# Minibinder variants against antibiotic biosynthesis monooxygenase

The target was an antibiotic biosynthesis monooxygenase from Pseudomonadota.

Target sequence: MEVLGEQGAEGRKAFYIQIEALPGKEEAVLQMLRDINACVEQEPATGPWFAVRFGPSSFAIFEAFPDLAGRQAHVEGGGGVIFRDIERMNAILAYPAQVHRADVLISKDYFSYAFN

Starting binder sequence: GLSPEVQKYLDALVQYLKRAVKQYGSADFDQRVDRFANDMYFALEFLPGDPRENLAEIKRQLREKRAEIVA

In silico complex, binder last:
């Protein structure tokens, strides 16, 4: 039996997005991630949100939403507009970003104990 | 035909495929057409026309352009 990702419309939702920069475009991808972050900071239904780097040219976004409507609002928001700017993306990415829709199975609240 | 908005995505996919052929050769061209085009589906939902029909037409045109892309 094949294991599929997202199961139905209920529950907490996420994106896992894989991003590979063209050689010499790594700083441009970092700037794209900063531009997306600026939009995400204005989105009440997006969070947590992480942009990570795991290789010289390899990046990912992990992000969560309370439900499908929150994820859709994010897709329609400024970060989604940035990803749909196809000329900008083609100029900096080695291949199209790989966007995986997902259920959040388990999470821990990072802010249940805050240390300022 | 494809709307001007969808045409931009086809043009970008041609460039992505040309880069992939230059780096990896053309043996996996058909599989790569499917993978790269499918990754654009989320964007096609925001463009004129039915996104499933647009995706199918994009794939057809990319395969039609094989000679150009692999040249």

All structures and outcomes here were computed rather than measured, with binding predicted from a model's score for the interface.

## The contact faces of helices 1 and 2

Variant 1 put glutamine in place of the binder's Glu45 and histidine in place of Phe46, both on helix 2. It was far inferior to the start by the score. Glu45 had formed a salt bridge with target Arg101, and Phe46 had rested against target Val75, Glu76 and Arg84. The variant could not be placed reliably, so the lost charge pair is only a possible cause.

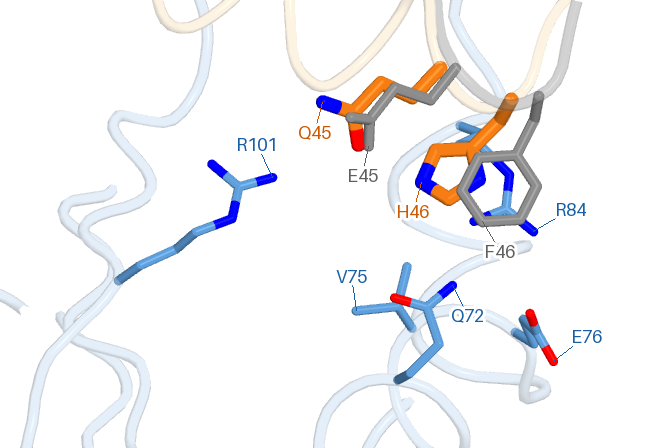
Binder Gln45 and His46 overlaid on the earlier pose near target Glu76, Arg84 and Arg101, with old side chains gray, new ones orange and target residues blue. The close-ups each come from a single predicted structure, whose polar contacts are dashed; some don't hold up in repeat predictions, and the text doesn't count them.

Variant 2 had methionine in place of Tyr16 and valine in place of Arg19 on helix 1, plus isoleucine in place of Asp39 on helix 2. It too was far inferior, and its binding mode was uncertain. Tyr16 had hydrogen-bonded to the target backbone at Met89 and Asn90, and Arg19 at Asn90 and Leu93, while Asp39 had touched target Gln98. Neither new helix 1 side chain could donate such bonds.

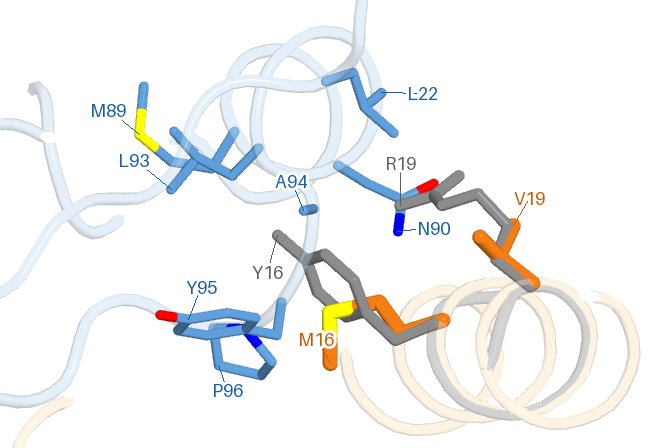
Binder Met16 and Val19 overlaid on the earlier pose near target Leu22, Asn90 and Leu93.

With asparagine in place of Ala12 and valine in place of Tyr16, variant 3 scored far below the start. Ala12 had sat against target Ile86 and Asn90, and Tyr16 had covered the target loop from Leu93 to Pro96. No dependable structure emerged, but crowding at one site and lost coverage at the other are both plausible.

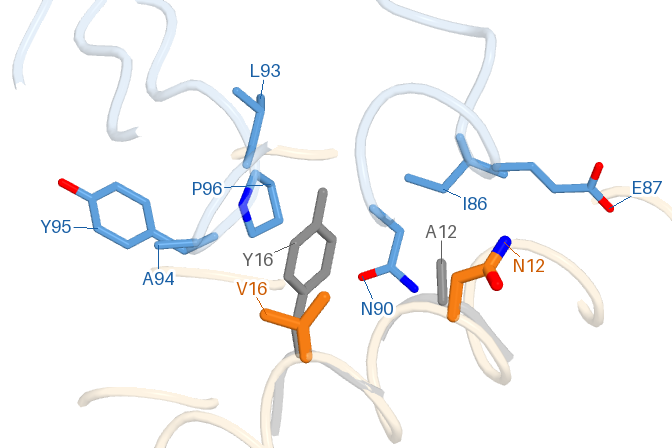
Binder Asn12 and Val16 with target Ile86, Asn90 and Tyr95.

Arginine in place of Phe36 and tyrosine in place of Phe42 made variant 4 far inferior as well. On helix 2, Phe36 had lain against target Tyr95 and Pro96, and Phe42 against target Val99. Added polarity may have suited these hydrophobic surfaces poorly, though the modelled complex was too uncertain to tell.

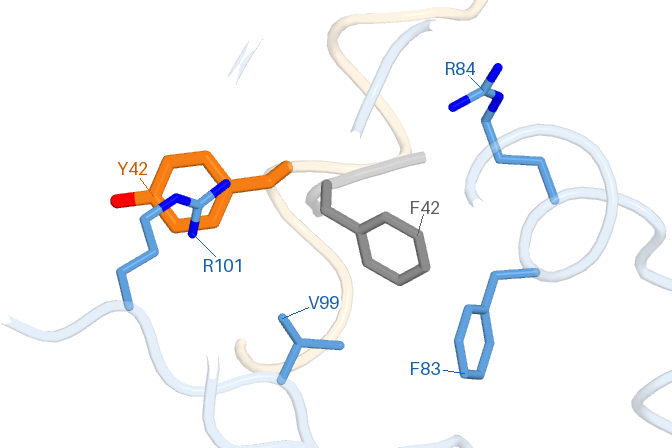
Binder Tyr42 overlaid on the earlier pose near target Phe83 and Val99.

Variant 5, with only tyrosine in place of Asp39, was superior by the score and became the working design. Aspartate had reached just Gln98 on the target, whereas the ring also met Tyr95 and Pro96. This wider coverage probably outweighed the losses elsewhere, including binder Tyr9's hydrogen bond to the backbone of target Arg84.

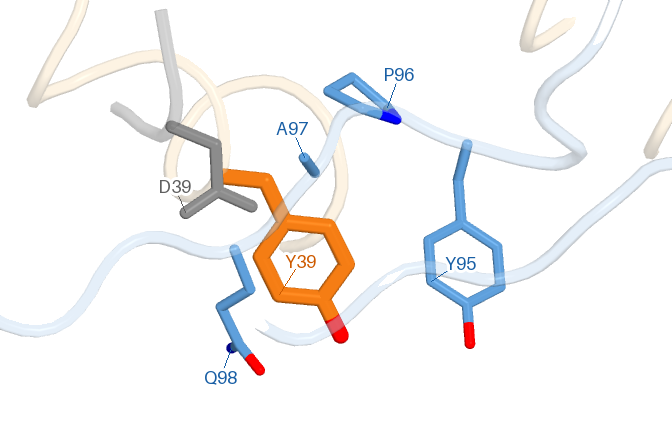
Binder Tyr39 with target Tyr95, Pro96 and Gln98.

In variant 6, isoleucine stood in place of Tyr39 and lysine in place of Met40. The result was far inferior to the working design, with no trustworthy placement. It removed the ring from the target loop and put a charge where methionine had touched target Pro96, and either could have hurt.

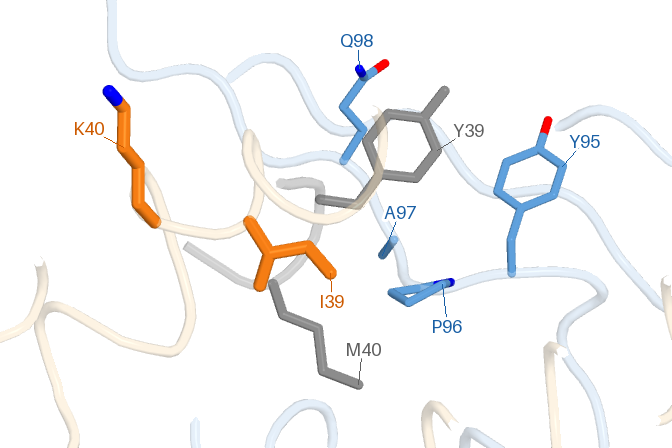
Binder Ile39 and Lys40 overlaid on the earlier pose near target Pro96 and Gln98.

Variant 7 combined glutamate in place of Lys8, histidine in place of Tyr16 and phenylalanine in place of Arg19. The score rated it far inferior. Lys8 had leaned on target Ile86, and the other two had bonded to the target backbone around Asn90. Phenylalanine cannot reproduce arginine's hydrogen bonds, but without a reliable structure the cause stayed open.

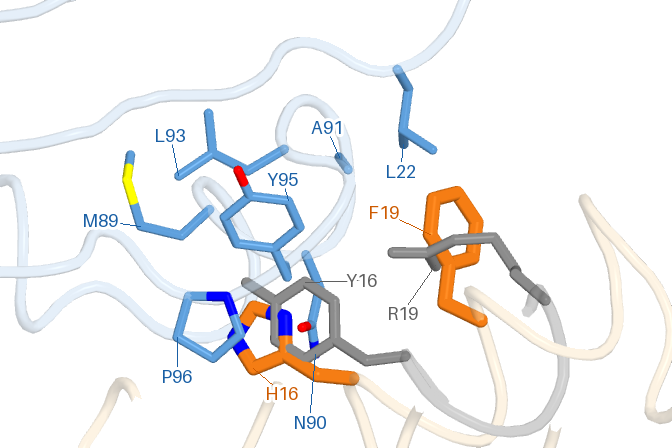
Binder His16 and Phe19 with target Leu22, Asn90 and Leu93.

Variant 8 carried tryptophan in place of Tyr16 and aspartate in place of Tyr39. It proved superior and became the working design. With position 39 restored, it differed from the start only by Trp16, which therefore earned the credit. The larger ring reached target Ile86 and Met89, stayed against Asn90, Tyr95 and Pro96, and hydrogen-bonded to the Leu93 backbone. Spanning more of the target's helix while holding its loop likely helped.

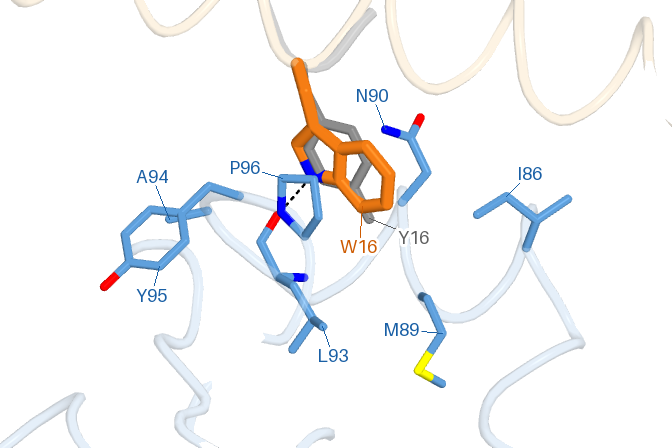
Binder Trp16 with target Ile86, Met89, Leu93 and Pro96.

Histidine in place of Arg19, aspartate in place of Glu45 and isoleucine in place of Phe46 left variant 9 far inferior. His19 still touched target Leu22 but lost arginine's bonds to the target backbone, and Asp45 lost the salt bridge to target Arg101. Ile46 kept phenylalanine's partners, so the two shortened polar side chains are the likelier causes.

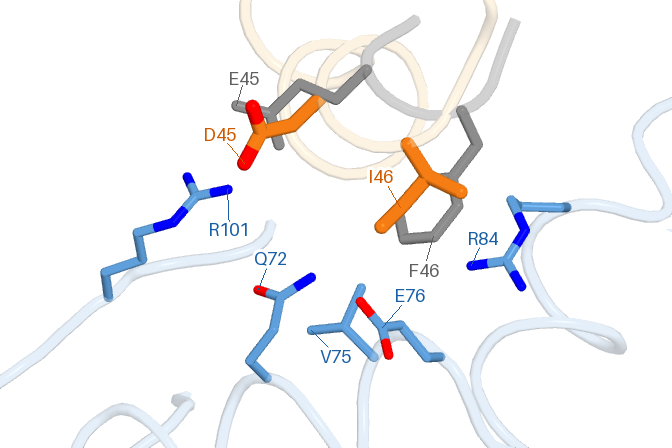
Binder Asp45 and Ile46 with target Val75, Arg84 and Arg101.

## Around the target's Pro96 and Ile86

Variant 10 introduced tyrosine in place of Phe36 and valine in place of Met40. By the score it was superior, and both mutations entered the working design. Tyr36 lay on target Tyr95 and Pro96, and Val40 on Pro96, just as their predecessors had. The contacts did not explain the gain.

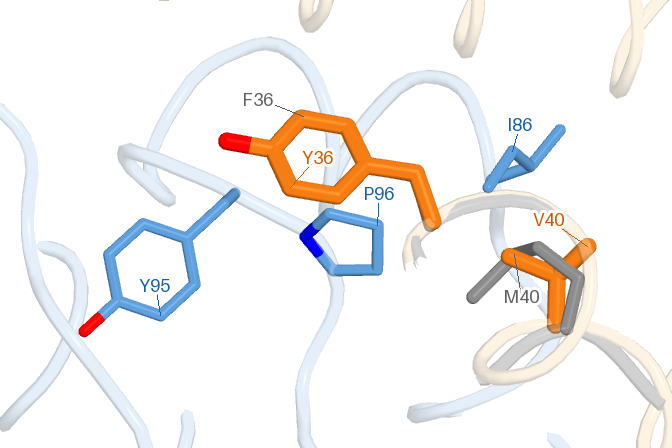
Binder Tyr36 and Val40 with target Ile86, Tyr95 and Pro96.

Variant 11, with serine in place of Asp39 and tryptophan in place of Val40, was inferior. Position 39 traded target Pro96 for Gln98, while Trp40 kept target Pro96 and added Phe83, Ile86 and Met89. Broader contact thus brought no net benefit, perhaps because the ring was too bulky or the aspartate was missed.

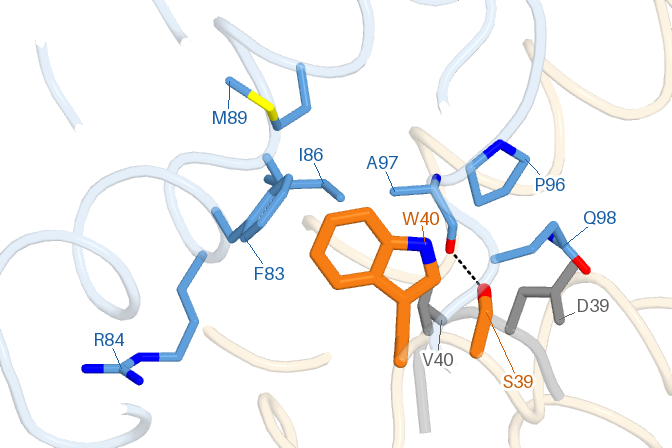
Binder Ser39 and Trp40 with target Phe83, Met89, Pro96 and Gln98.

Isoleucine in place of Ala12 was the sole mutation in variant 12, which came out inferior. Ile12 added target Glu87 to its neighbours, and binder Lys8 gained a salt bridge to that residue. However, the hydrogen bond from position 12's backbone to target Asn90 disappeared, suggesting that extra bulk disturbed a close fit.

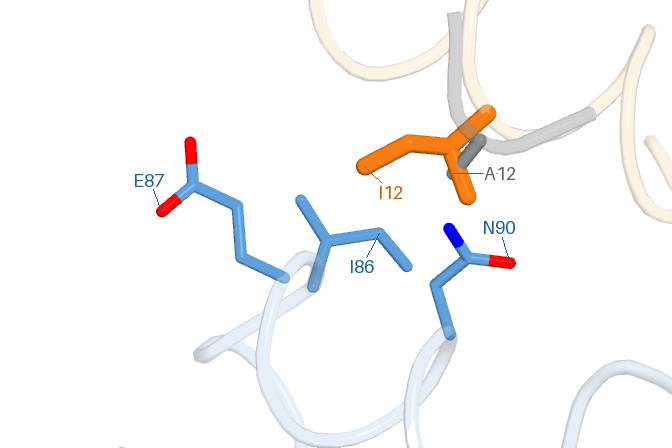
Binder Ile12 with target Ile86, Glu87 and Asn90.

## Along the target's helices and neighbouring strand

Variant 13 had serine in place of Ala12, phenylalanine in place of Tyr36 and asparagine in place of Phe46. Its score was inferior to the working design's. Ser12 and Phe36 preserved the existing contacts. Asn46 hydrogen-bonded to target Gln72 but left Val75 and Glu76, and binder Ala43 parted from target Arg84. Looser packing there may have mattered, though no mutation was isolated.

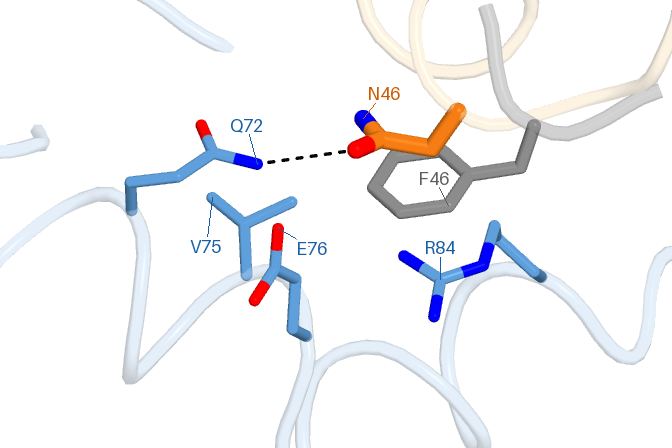
Binder Asn46 with target Gln72, Val75 and Arg84.

Arginine in place of Asp39, valine in place of Phe42 and glutamine in place of Phe46 gave variant 14. It scored about level with the working design and was not kept. Arg39 hydrogen-bonded to target Gln98 and the Pro96 backbone, and Gln46 bonded to target Gln72 while staying against Val75. Val42 lost target Phe83, so gains and losses may have cancelled.

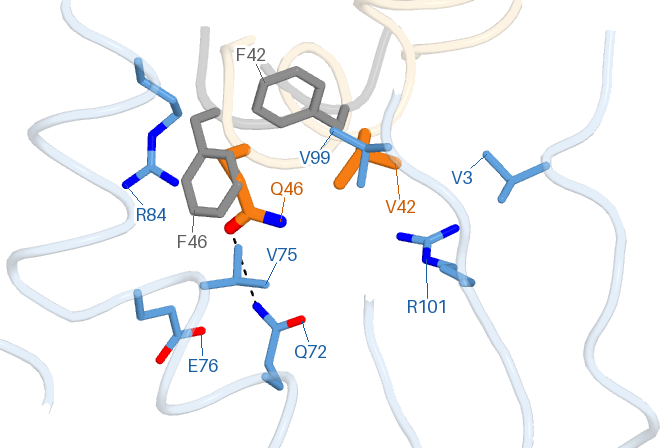
Binder Val42 and Gln46 with target Gln72, Val75, Val99 and Arg101.

Variant 15 paired methionine in place of Lys8 with threonine in place of Ala12, and was far inferior. Met8 settled on target Ile86, which lysine had only grazed. Like isoleucine, the branched Thr12 lost the backbone hydrogen bond to target Asn90. That again suggested limited room, although Met8 may have shared in the drop.

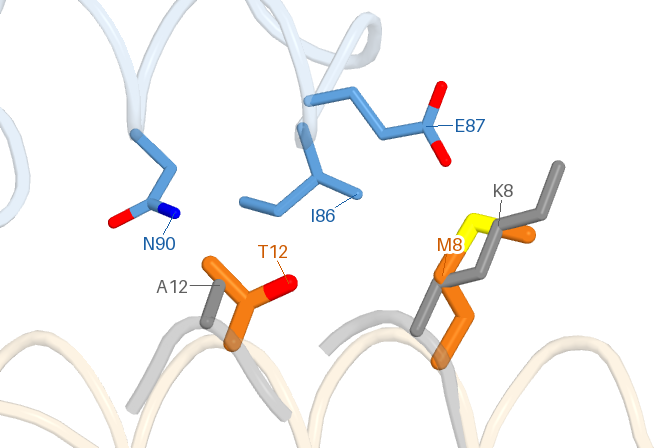
Binder Met8 and Thr12 with target Ile86, Glu87 and Asn90.

Variant 16 brought lysine in place of Arg35, glutamate in place of Phe46 and, on helix 3, aspartate in place of Asn54. Superior by the score, it became the working design. Arg35 had lacked a steady partner, whereas Lys35 hydrogen-bonded to target Gln98, as binder Asp39 now did too. Glu46 bonded to target Gln72 and stayed against Val75 and Arg84, despite the like charge of nearby Glu76. Binder position 54 made no lasting target contact before or after. The new hydrogen bonds plausibly helped, but the credit could not be divided.

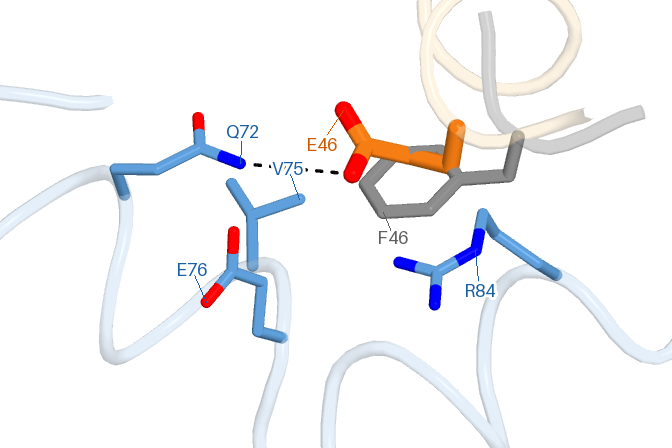
Binder Glu46 with target Gln72, Val75, Glu76 and Arg84.

With aspartate in place of Tyr9 on helix 1, variant 17 was far inferior. Tyrosine had rested on target Ile86 and hydrogen-bonded to the Arg84 backbone, while aspartate merely brushed Ile86, presumably being too short for either role. Helix 2's hydrogen bonds to target Gln98 also vanished.

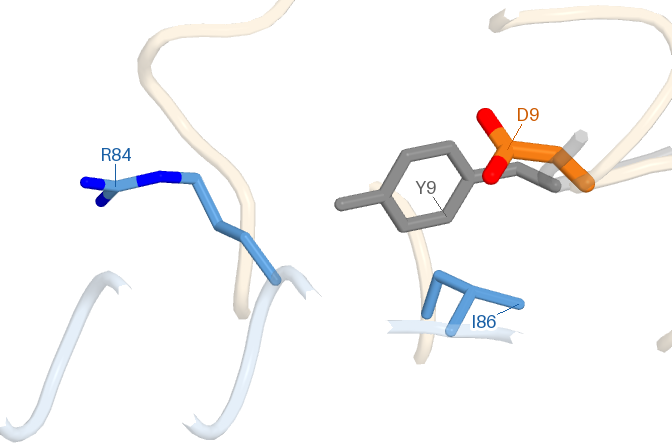
Binder Asp9 with target Arg84 and Ile86.

## The interface as a whole

Variant 16 was the best design overall, far superior to the start by the score and with a confidently predicted interface. It differed from the start by Trp16, Lys35, Tyr36, Val40, Glu46 and Asp54.

Final binder sequence: GLSPEVQKYLDALVQWLKRAVKQYGSADFDQRVDKYANDVYFALEELPGDPREDLAEIKRQLREKRAEIVA

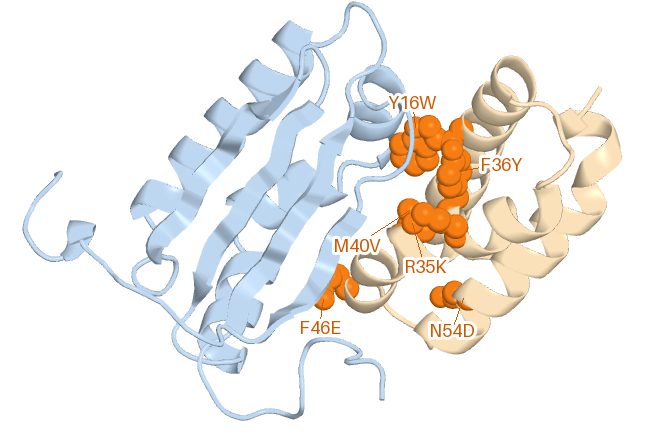
The final complex, with the target pale blue, the binder pale orange and side chains that differ from the start as orange spheres.

On the binder's helix 1, the predictions favored tyrosine at 9 to reach the backbone of target Arg84, a small residue at 12 beside target Asn90, and tryptophan at 16 to span target Ile86 and Pro96. These preferences had the most direct support. Arginine at 19 also appeared useful as a long hydrogen-bond donor, though it was never changed alone.

On helix 2, where most evidence came from combined mutations, they favored an aromatic ring at 36 and a modest hydrophobic residue at 40 against target Pro96, a hydrophobic residue at 42 on target Val99, and glutamate at 45 to pair with target Arg101. Lys35 and Asp39 supplied hydrogen bonds to target Gln98, although tyrosine at 39 had helped in the starting background. Position 46 accepted a polar side chain long enough to bond with target Gln72 while touching Val75.

The predictions argued against branching at binder position 12, shorter side chains at 9, 16, 19 or 45 and, more tentatively, positive charge at 36 or 40 and a bulky ring at 40.